The starting design is a 69-residue minibinder against bacterial ribulose-phosphate 3-epimerase.

Target sequence: MKIVPAILTEQLETLRNTLKTAEEFTDYVQIDFMDGLFVPSKSISPKELDGIKTTLACEAHIMVEKPEQYLTELKSFGFKRIIFHYEGDAHPKSVITAIREQGIQAGMAINPETDISEMEDFVSQLDSVLFLSVHPGFYGSTFIPSVLGKIQKFRQIYPATEIGIDGGVGLDNLLRIKASGVNYACVGSRIFLSDDPAGSYREFEVRALGK

Starting design: DIIERLRALLDSEDPDDEERLYLIWQEIRKRRREELVGDEESEDVKKLREEFREIREEFLKKRGLEPYR

Modelled complex:
């Protein structure tokens, strides 16, 4: 299981600084985007990324109603993967097709309450699936343990699909998360708001290797 | 009424209040889709969304929670 540092910010200067920090200890990050419509919170928009540069490979997790509105800017930044939500206000097959036609990997995220049966028609077209283990864009980030059972069921049906988990990941739940069959776990504030982000990232990596 | 349910959350100490807040947001999202005028959000839904954000901020302050996912 890999640890993917996840960046979420409302300010472009904070994104620039956080990317520089992450470059010191990893080669891959997730950047989160929120439109204030799919979720009540807003972050920086993909339309604000012009002039931001990084050595990192990046994936985008876009918590937005209409993912198609951002694809040009996301491509221009150089994202390797775009992960959009099933629950948005768009046709999933059309979004997947539009992403893949740009030469970008397509991922789909599902909220904790969304059953894996909703993804049945799309999984063969996806490069990854992201399971939200919190209510996205909400506060008090309470980890929802029942999502681990949902991941285990999904892995049994789709043994080869790349699986990520995002939300409320900590050192105390990481071994349970590993046991569910995910390929990677996203870790946000526990890395970037710590006194030592590189040290925190390394601690997560060590725990992910252990028992 | 959505606003009445939101205000009741401010006085609640129920451990399920985070989920109730989330479900109310999902109702607002559904109403937004149903009440679009062309591609534009109705004034009633815009007011609901703004009221939700105000009440959510007060909810978080009362509980000492961080505004991060």
């Amino acid at each position: 299981m890999k640890i993917v540092p996840a960046i979420l910010t409302e300010q472009l200067e904070t994104l620039r600084n956080t990317l520089k920090t992450a470059e010191e200890f990893t080669d891959y990050v997730q950047i989160d985007f929120m439109d204030g419509l799919f979720v009540p919170s807003k972050s920086i928009s993909p339309k604000e990324l012009d002039g931001i540069k990084t050595t990192l490979a990046c994936e985008a997790h876009i918590m937005v109603e209409k993912p198609e509105q951002y694809l040009t800017e996301l491509k221009s930044f150089g994202f390797k993967r775009i992960i959009f939500h099933y629950e948005g206000d768009a046709h999933p097959k059309s979004v997947i097709t539009a992403i893949r036609e740009q030469g970008i990997q397509a991922g789909m995220a599902i909220n904790p309450e969304t059953d894996i049966s909703e993804m049945e028609d799309f999984v063969s077209q996806l490069d990854s699936v992201l399971f939200l283990s919190v209510h996205p864009g909400f506060y008090g980030s309470t980890f929802i343990p029942s999502v681990l059972g949902k991941i285990q069921k999904f892995r049994q049906i789709y043994p080869a699909t790349e699986i990520g988990i995002d939300g409320g990941v900590g050192l105390d739940n990481l071994l349970r998360i590993k046991a569910s069959g995910v390929n990677y776990a996203c870790v946000g504030s526990r890395i970037f708001l710590s006194d030592d982000p590189a040290g925190s990232y390394r601690e997560f990596e060590v725990r992910a290797l252990g028992k | 009424d959505i606003i009445e349910r939101l205000r009741a959350l401010l006085d609640s100490e129920d451990p399920d209040d985070e989920e109730r807040l989330y479900l109310i947001w999902q109702e607002i999202r559904k109403r937004r889709r149903e009440e679009l005028v062309g591609d534009e959000e109705s004034e009633d839904v815009k007011k609901l969304r703004e009221e939700f954000r105000e009440i959510r901020e007060e909810f978080l302050k009362k509980r000492g929670l961080e505004p991060y996912r």

The binder lays its second and third helices across target loops. Its W25 and F52 meet a hydrophobic patch around target P40 and F138, while its Y22 and R29 reach polar neighbors. All structures here are computed, and so are the effects on binding; none is measured.

What happens with Y22->K + R32->Y in the second helix, where Y22 hydrogen-bonds to target N111 and E113 and lies against H135 and F138, and R32 touches target L37?

The pair is predicted to be very harmful and is dropped. Binder K22 forms a salt bridge with target E113 but loses N111, while Y32 still meets target L37. A charge may be a poor substitute for the ring, though neither mutation is isolated.

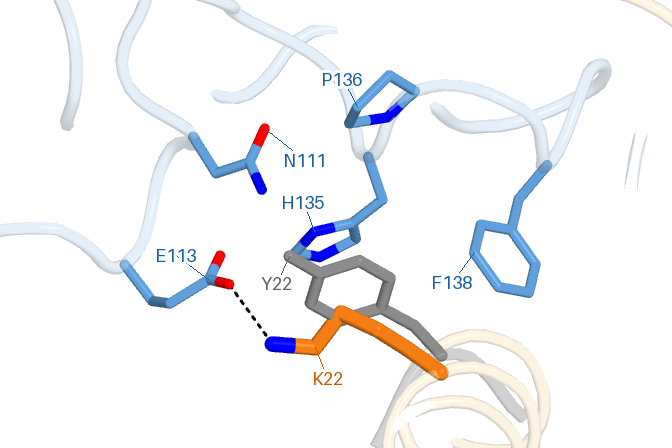
Y22->K near target N111, E113, H135 and F138, with the old side chain gray, the new one orange and target residues blue. The close-ups each come from a single predicted structure, whose polar contacts are dashed; only those that persist from model to model count as bonds in the text.

How does R56->N + L65->S fare, given that third-helix R56 touches target P40 and hydrogen-bonds to S41, and loop residue L65 grazes target G140?

This step is predicted to be harmless, but is not kept. N56 only brushes target F138 and S65 has no steady partner, suggesting that the old contacts add little.

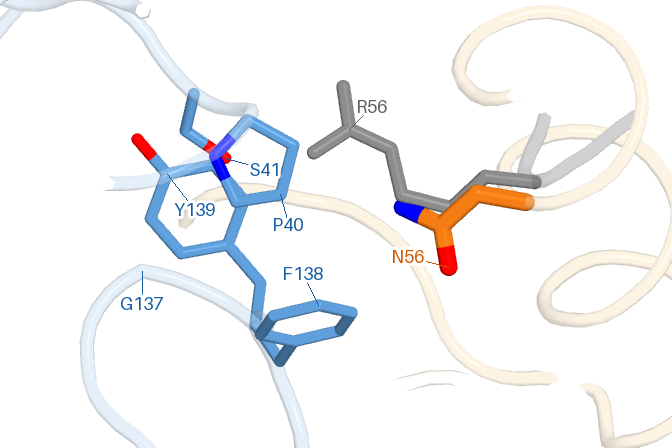
R56->N beside target P40, S41 and F138.

What about F52->K + L60->W in the third helix, where F52 rests on target P40 and F138, and L60 skims target Y139?

These mutations are predicted to be severely harmful and are discarded. The variant cannot be placed reliably, so its contacts are unknown. A charge on the hydrophobic patch is a plausible cause, but the bulky tryptophan may contribute.

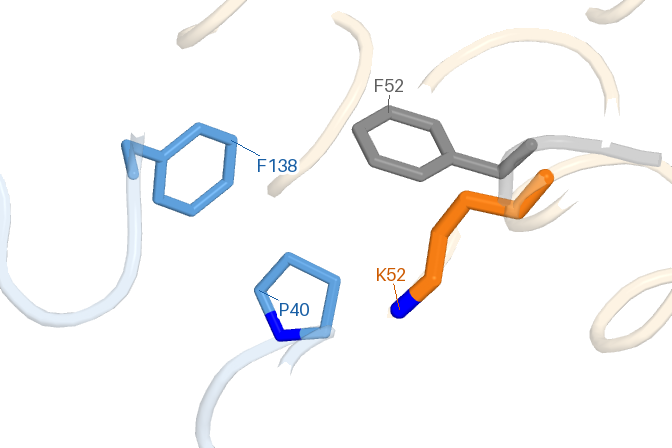
F52->K laid onto the earlier design's pose, with target P40 and F138.

Binder R33, in the second helix, leans on target D89, and L60 skims target Y139; what comes of R33->K + L60->G?

The change is predicted to be neutral, so the starting design stays. K33 retains target D89 and adds a salt bridge to E65, while G60 still grazes target Y139. Neither original side chain seems essential.

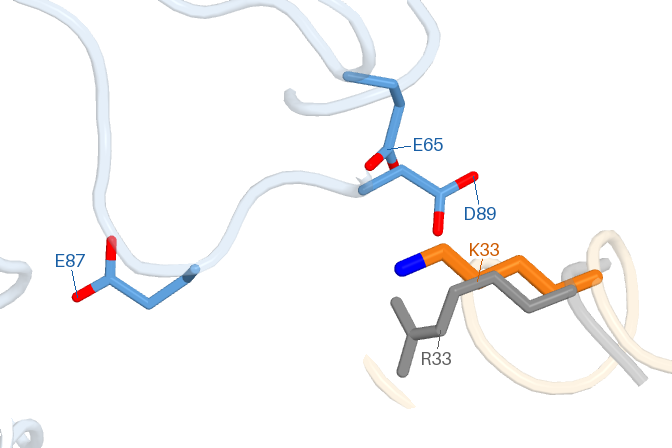
R33->K near target E65, E87 and D89.

What does R56->F do in place of the arginine that contacts target P40 and S41?

It is predicted to be helpful and gives the best design so far. F56 gives up the hydrogen bond to target S41 and covers both P40 and F138. Elsewhere, binder E19 gains a hydrogen bond to target H135, and binder E18 loses one to target T142. A ring probably suits this nonpolar surface better than arginine or asparagine.

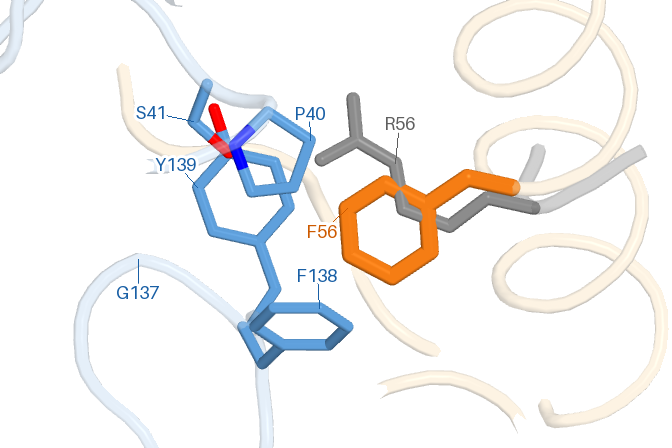
R56->F with target P40, S41 and F138.

With F56 in place, what follows from Y22->L + R32->E, replacing the tyrosine bonded to target N111 and E113 and the arginine against target L37?

The combination is predicted to be very harmful and is left behind. L22 still touches target H135 and F138 but makes neither hydrogen bond, and E32 loses target L37. Either loss could account for the drop.

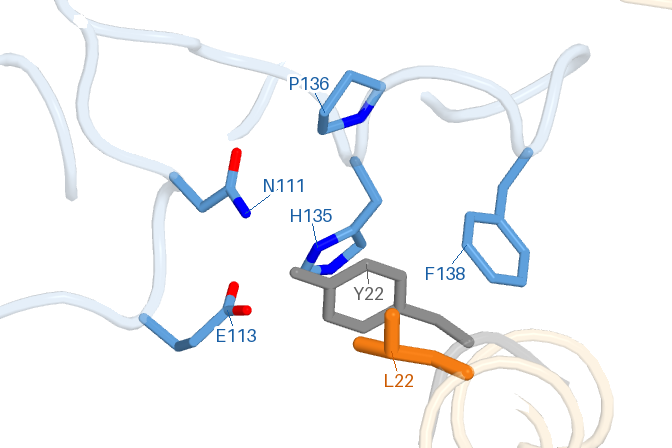
Y22->L among target N111, E113, H135 and F138.

In the second helix, E18 hydrogen-bonds to target S141 and the T142 backbone, while R29 touches target F38, pairs with E65 and bonds to the E87 backbone. How does E18->K + R29->A turn out?

It is predicted to be strongly harmful and is not adopted. K18 bonds to the backbone of target G140, A29 has no lasting contact, and binder Y22 loses target N111. Binder R32 picks up target E65, apparently without compensating. Removing the well-connected arginine is a likely cost, though the charge reversal may matter too.

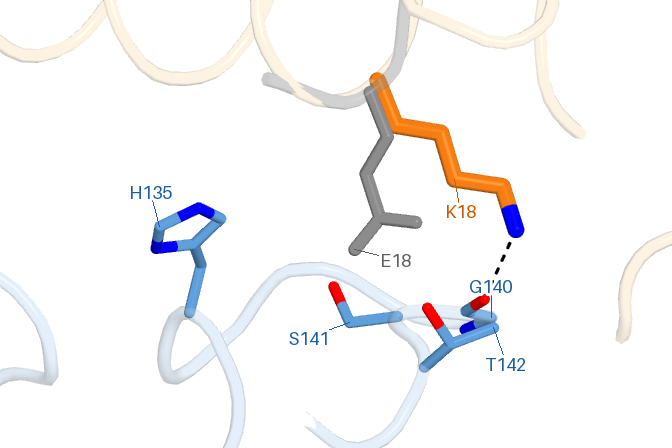
E18->K near target G140, S141 and T142.

And E18->V + R53->Q, which replaces that same glutamate and a third-helix arginine bonded to the backbone of target P40?

This pair is predicted to be helpful and joins F56 in the best design so far. V18 nestles against target F138, G140 and S141. Q53 lies against target P40 and hydrogen-bonds to the G36 and P40 backbones, and binder E19 now also rests on target H135. A closer fit to both loops may explain the gain, which cannot be assigned to either mutation.

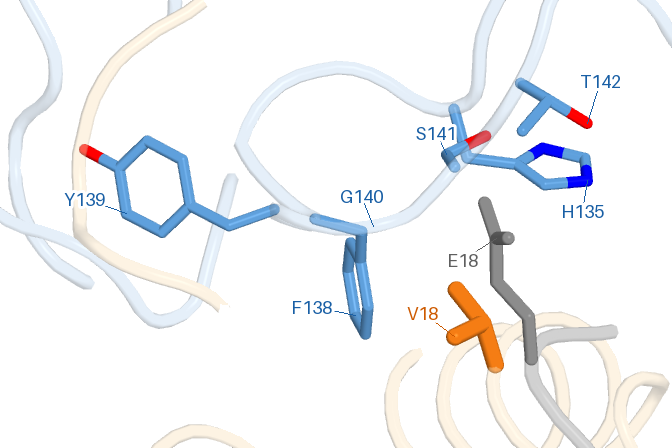
E18->V beside target F138, G140, S141 and T142.

Does E66->S matter, at a binder loop position with no steady target partner?

It is predicted to be harmless, without a gain, and is set aside. S66 brushes target Y139, while binder Y68 loses a contact with target L193 that presumably counts for little.

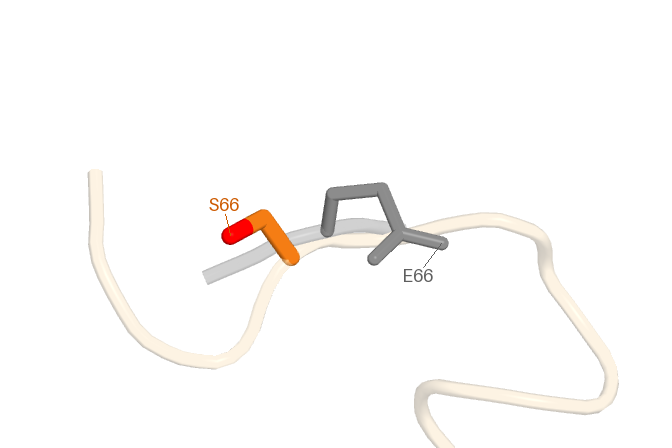
E66->S, with no target residue close enough to draw.

What of P67->A, next along the loop, where the proline lies against target Y139?

The swap is predicted to be neutral, and proline stays. A67 loses the contact and binder R69 reaches target E10, hinting that this tail can rearrange cheaply.

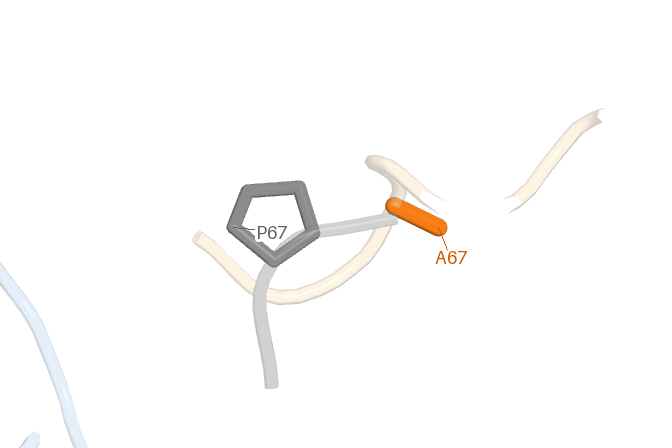
P67->A, with the old binder laid onto the new pose and no target residue in range.

How does the second helix take L21->M, where the leucine touches target F138?

Methionine is predicted to be harmless but is not carried forward. M21 only grazes target F138. Binder R33 gains bonds to target E87 and D89, while binder E19 loses its hydrogen bond to target H135 and binder W25 its packing against target F38. These shifts may offset one another.

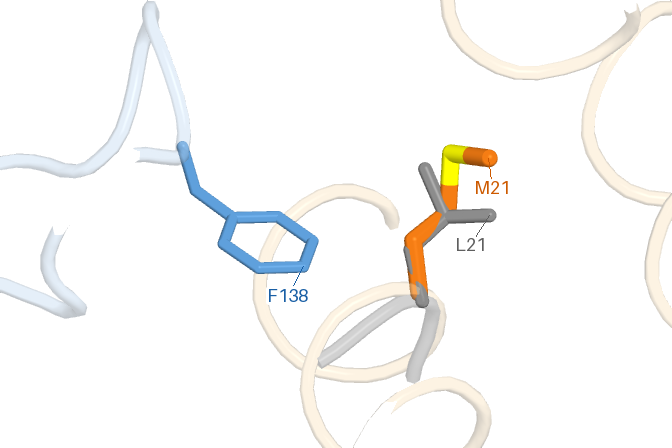
L21->M beside target F138.

What is the effect of K62->R, at a third-helix position with no regular target contact?

It is predicted to be inconsequential, so lysine remains. R62 finds no partner either, and keeping the charge probably leaves the interface undisturbed.

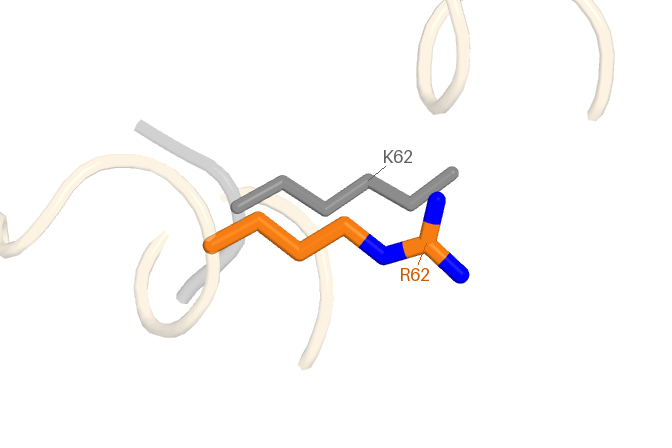
K62->R, with no target residue near enough to show.

What if E66->S + P67->A come together, changing both the unengaged glutamate and the proline on target Y139?

Together they are predicted to be neutral and are not kept. Neither new residue holds on to the target, and binder Y68 picks up target T9, again suggesting an adaptable tail.

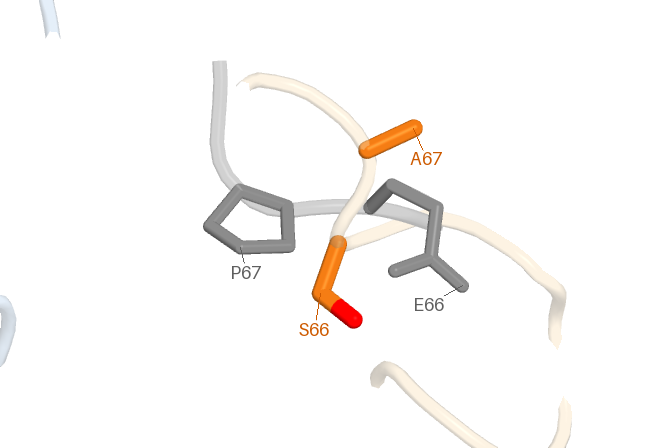
E66->S + P67->A, with the old binder laid onto the new pose and no target residue in range.

How does Y22->W compare with the tyrosine that bonds to target N111 and E113 and rests on H135 and F138?

Tryptophan is predicted to be harmless, though no improvement, and tyrosine stays. W22 spreads over target N111, E113, H135, P136 and F138 and hydrogen-bonds to H135. Its broad ring and new bond may make up for the lost hydroxyl.

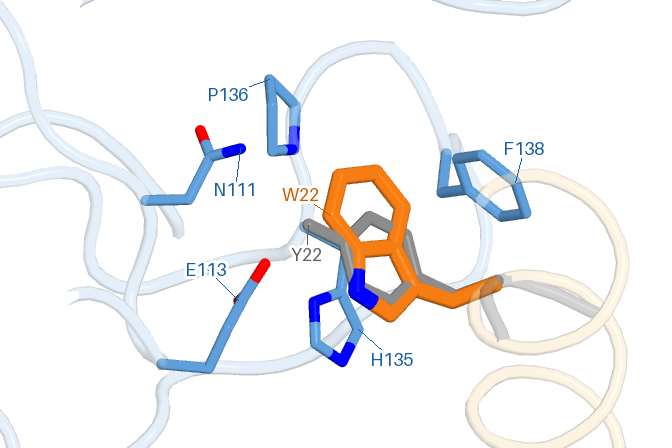
Y22->W among target N111, E113, H135, P136 and F138.

What does R33->K do alone, where the arginine leans on target D89?

This step is predicted to be neutral and is passed over. K33 keeps that contact and adds a salt bridge to target D89, which may be worth little in competition with water.

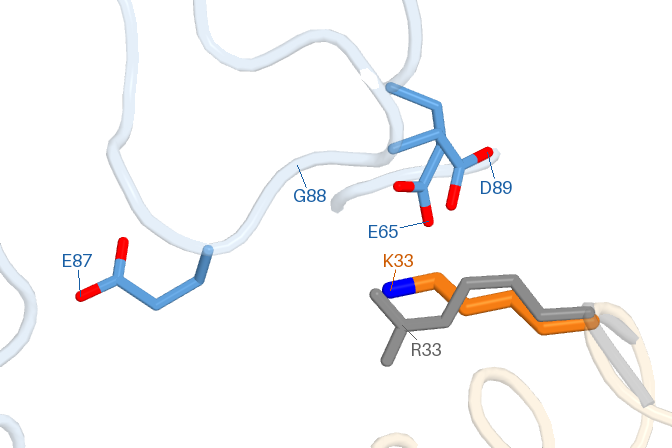
R33->K with target E65, E87, G88 and D89.

What results from F52->L + F56->R, when both binder rings sit on target P40 and F138?

The pair is predicted to be very harmful and is rejected. L52 scarcely reaches target P40, and R56 returns to target P40 and S41, so neither covers F138. Binder E19 also loses target H135, and binder Q53 its bond to target G36. Uncovering the hydrophobic patch is the likely cost, though each mutation's share is unclear.

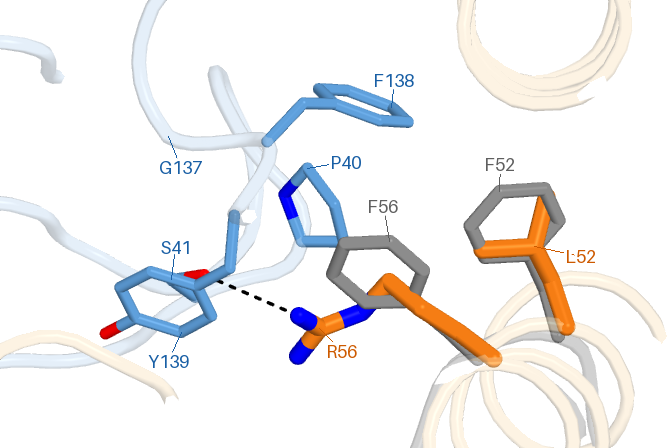
F52->L + F56->R near target P40, S41 and F138.

Which design comes out best overall?

It carries E18->V + R53->Q + R56->F, has a confidently modelled interface, and is predicted to bind better than the start.

Final design: DIIERLRALLDSEDPDDVERLYLIWQEIRKRRREELVGDEESEDVKKLREEFQEIFEEFLKKRGLEPYR

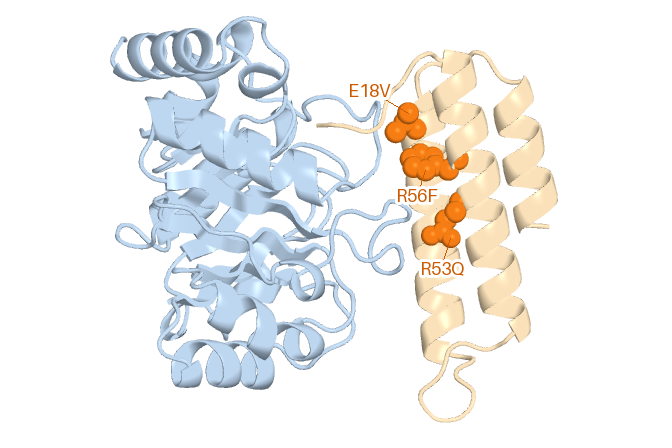
The whole final complex, target pale blue and binder pale orange, with side chains that differ from the start as orange spheres.

What does this target want from a binder?

The predictions favor aromatic side chains over target P40 and F138, supplied by binder W25, F52 and F56. The evidence is clearest for F56, while W25 is never varied. They also favor a hydrogen-bonding ring, tyrosine or tryptophan, at binder position 22, and V18 together with Q53 against the target loops. Binder R29, facing target E65, looks worth keeping.

Binder positions 21, 33, 62, 66 and 67 tolerate the single mutations tried, with no predicted gain. The changes to avoid, with the caveat that each appears only in a pair, are lysine or leucine at binder positions 22 and 52, and alanine at 29.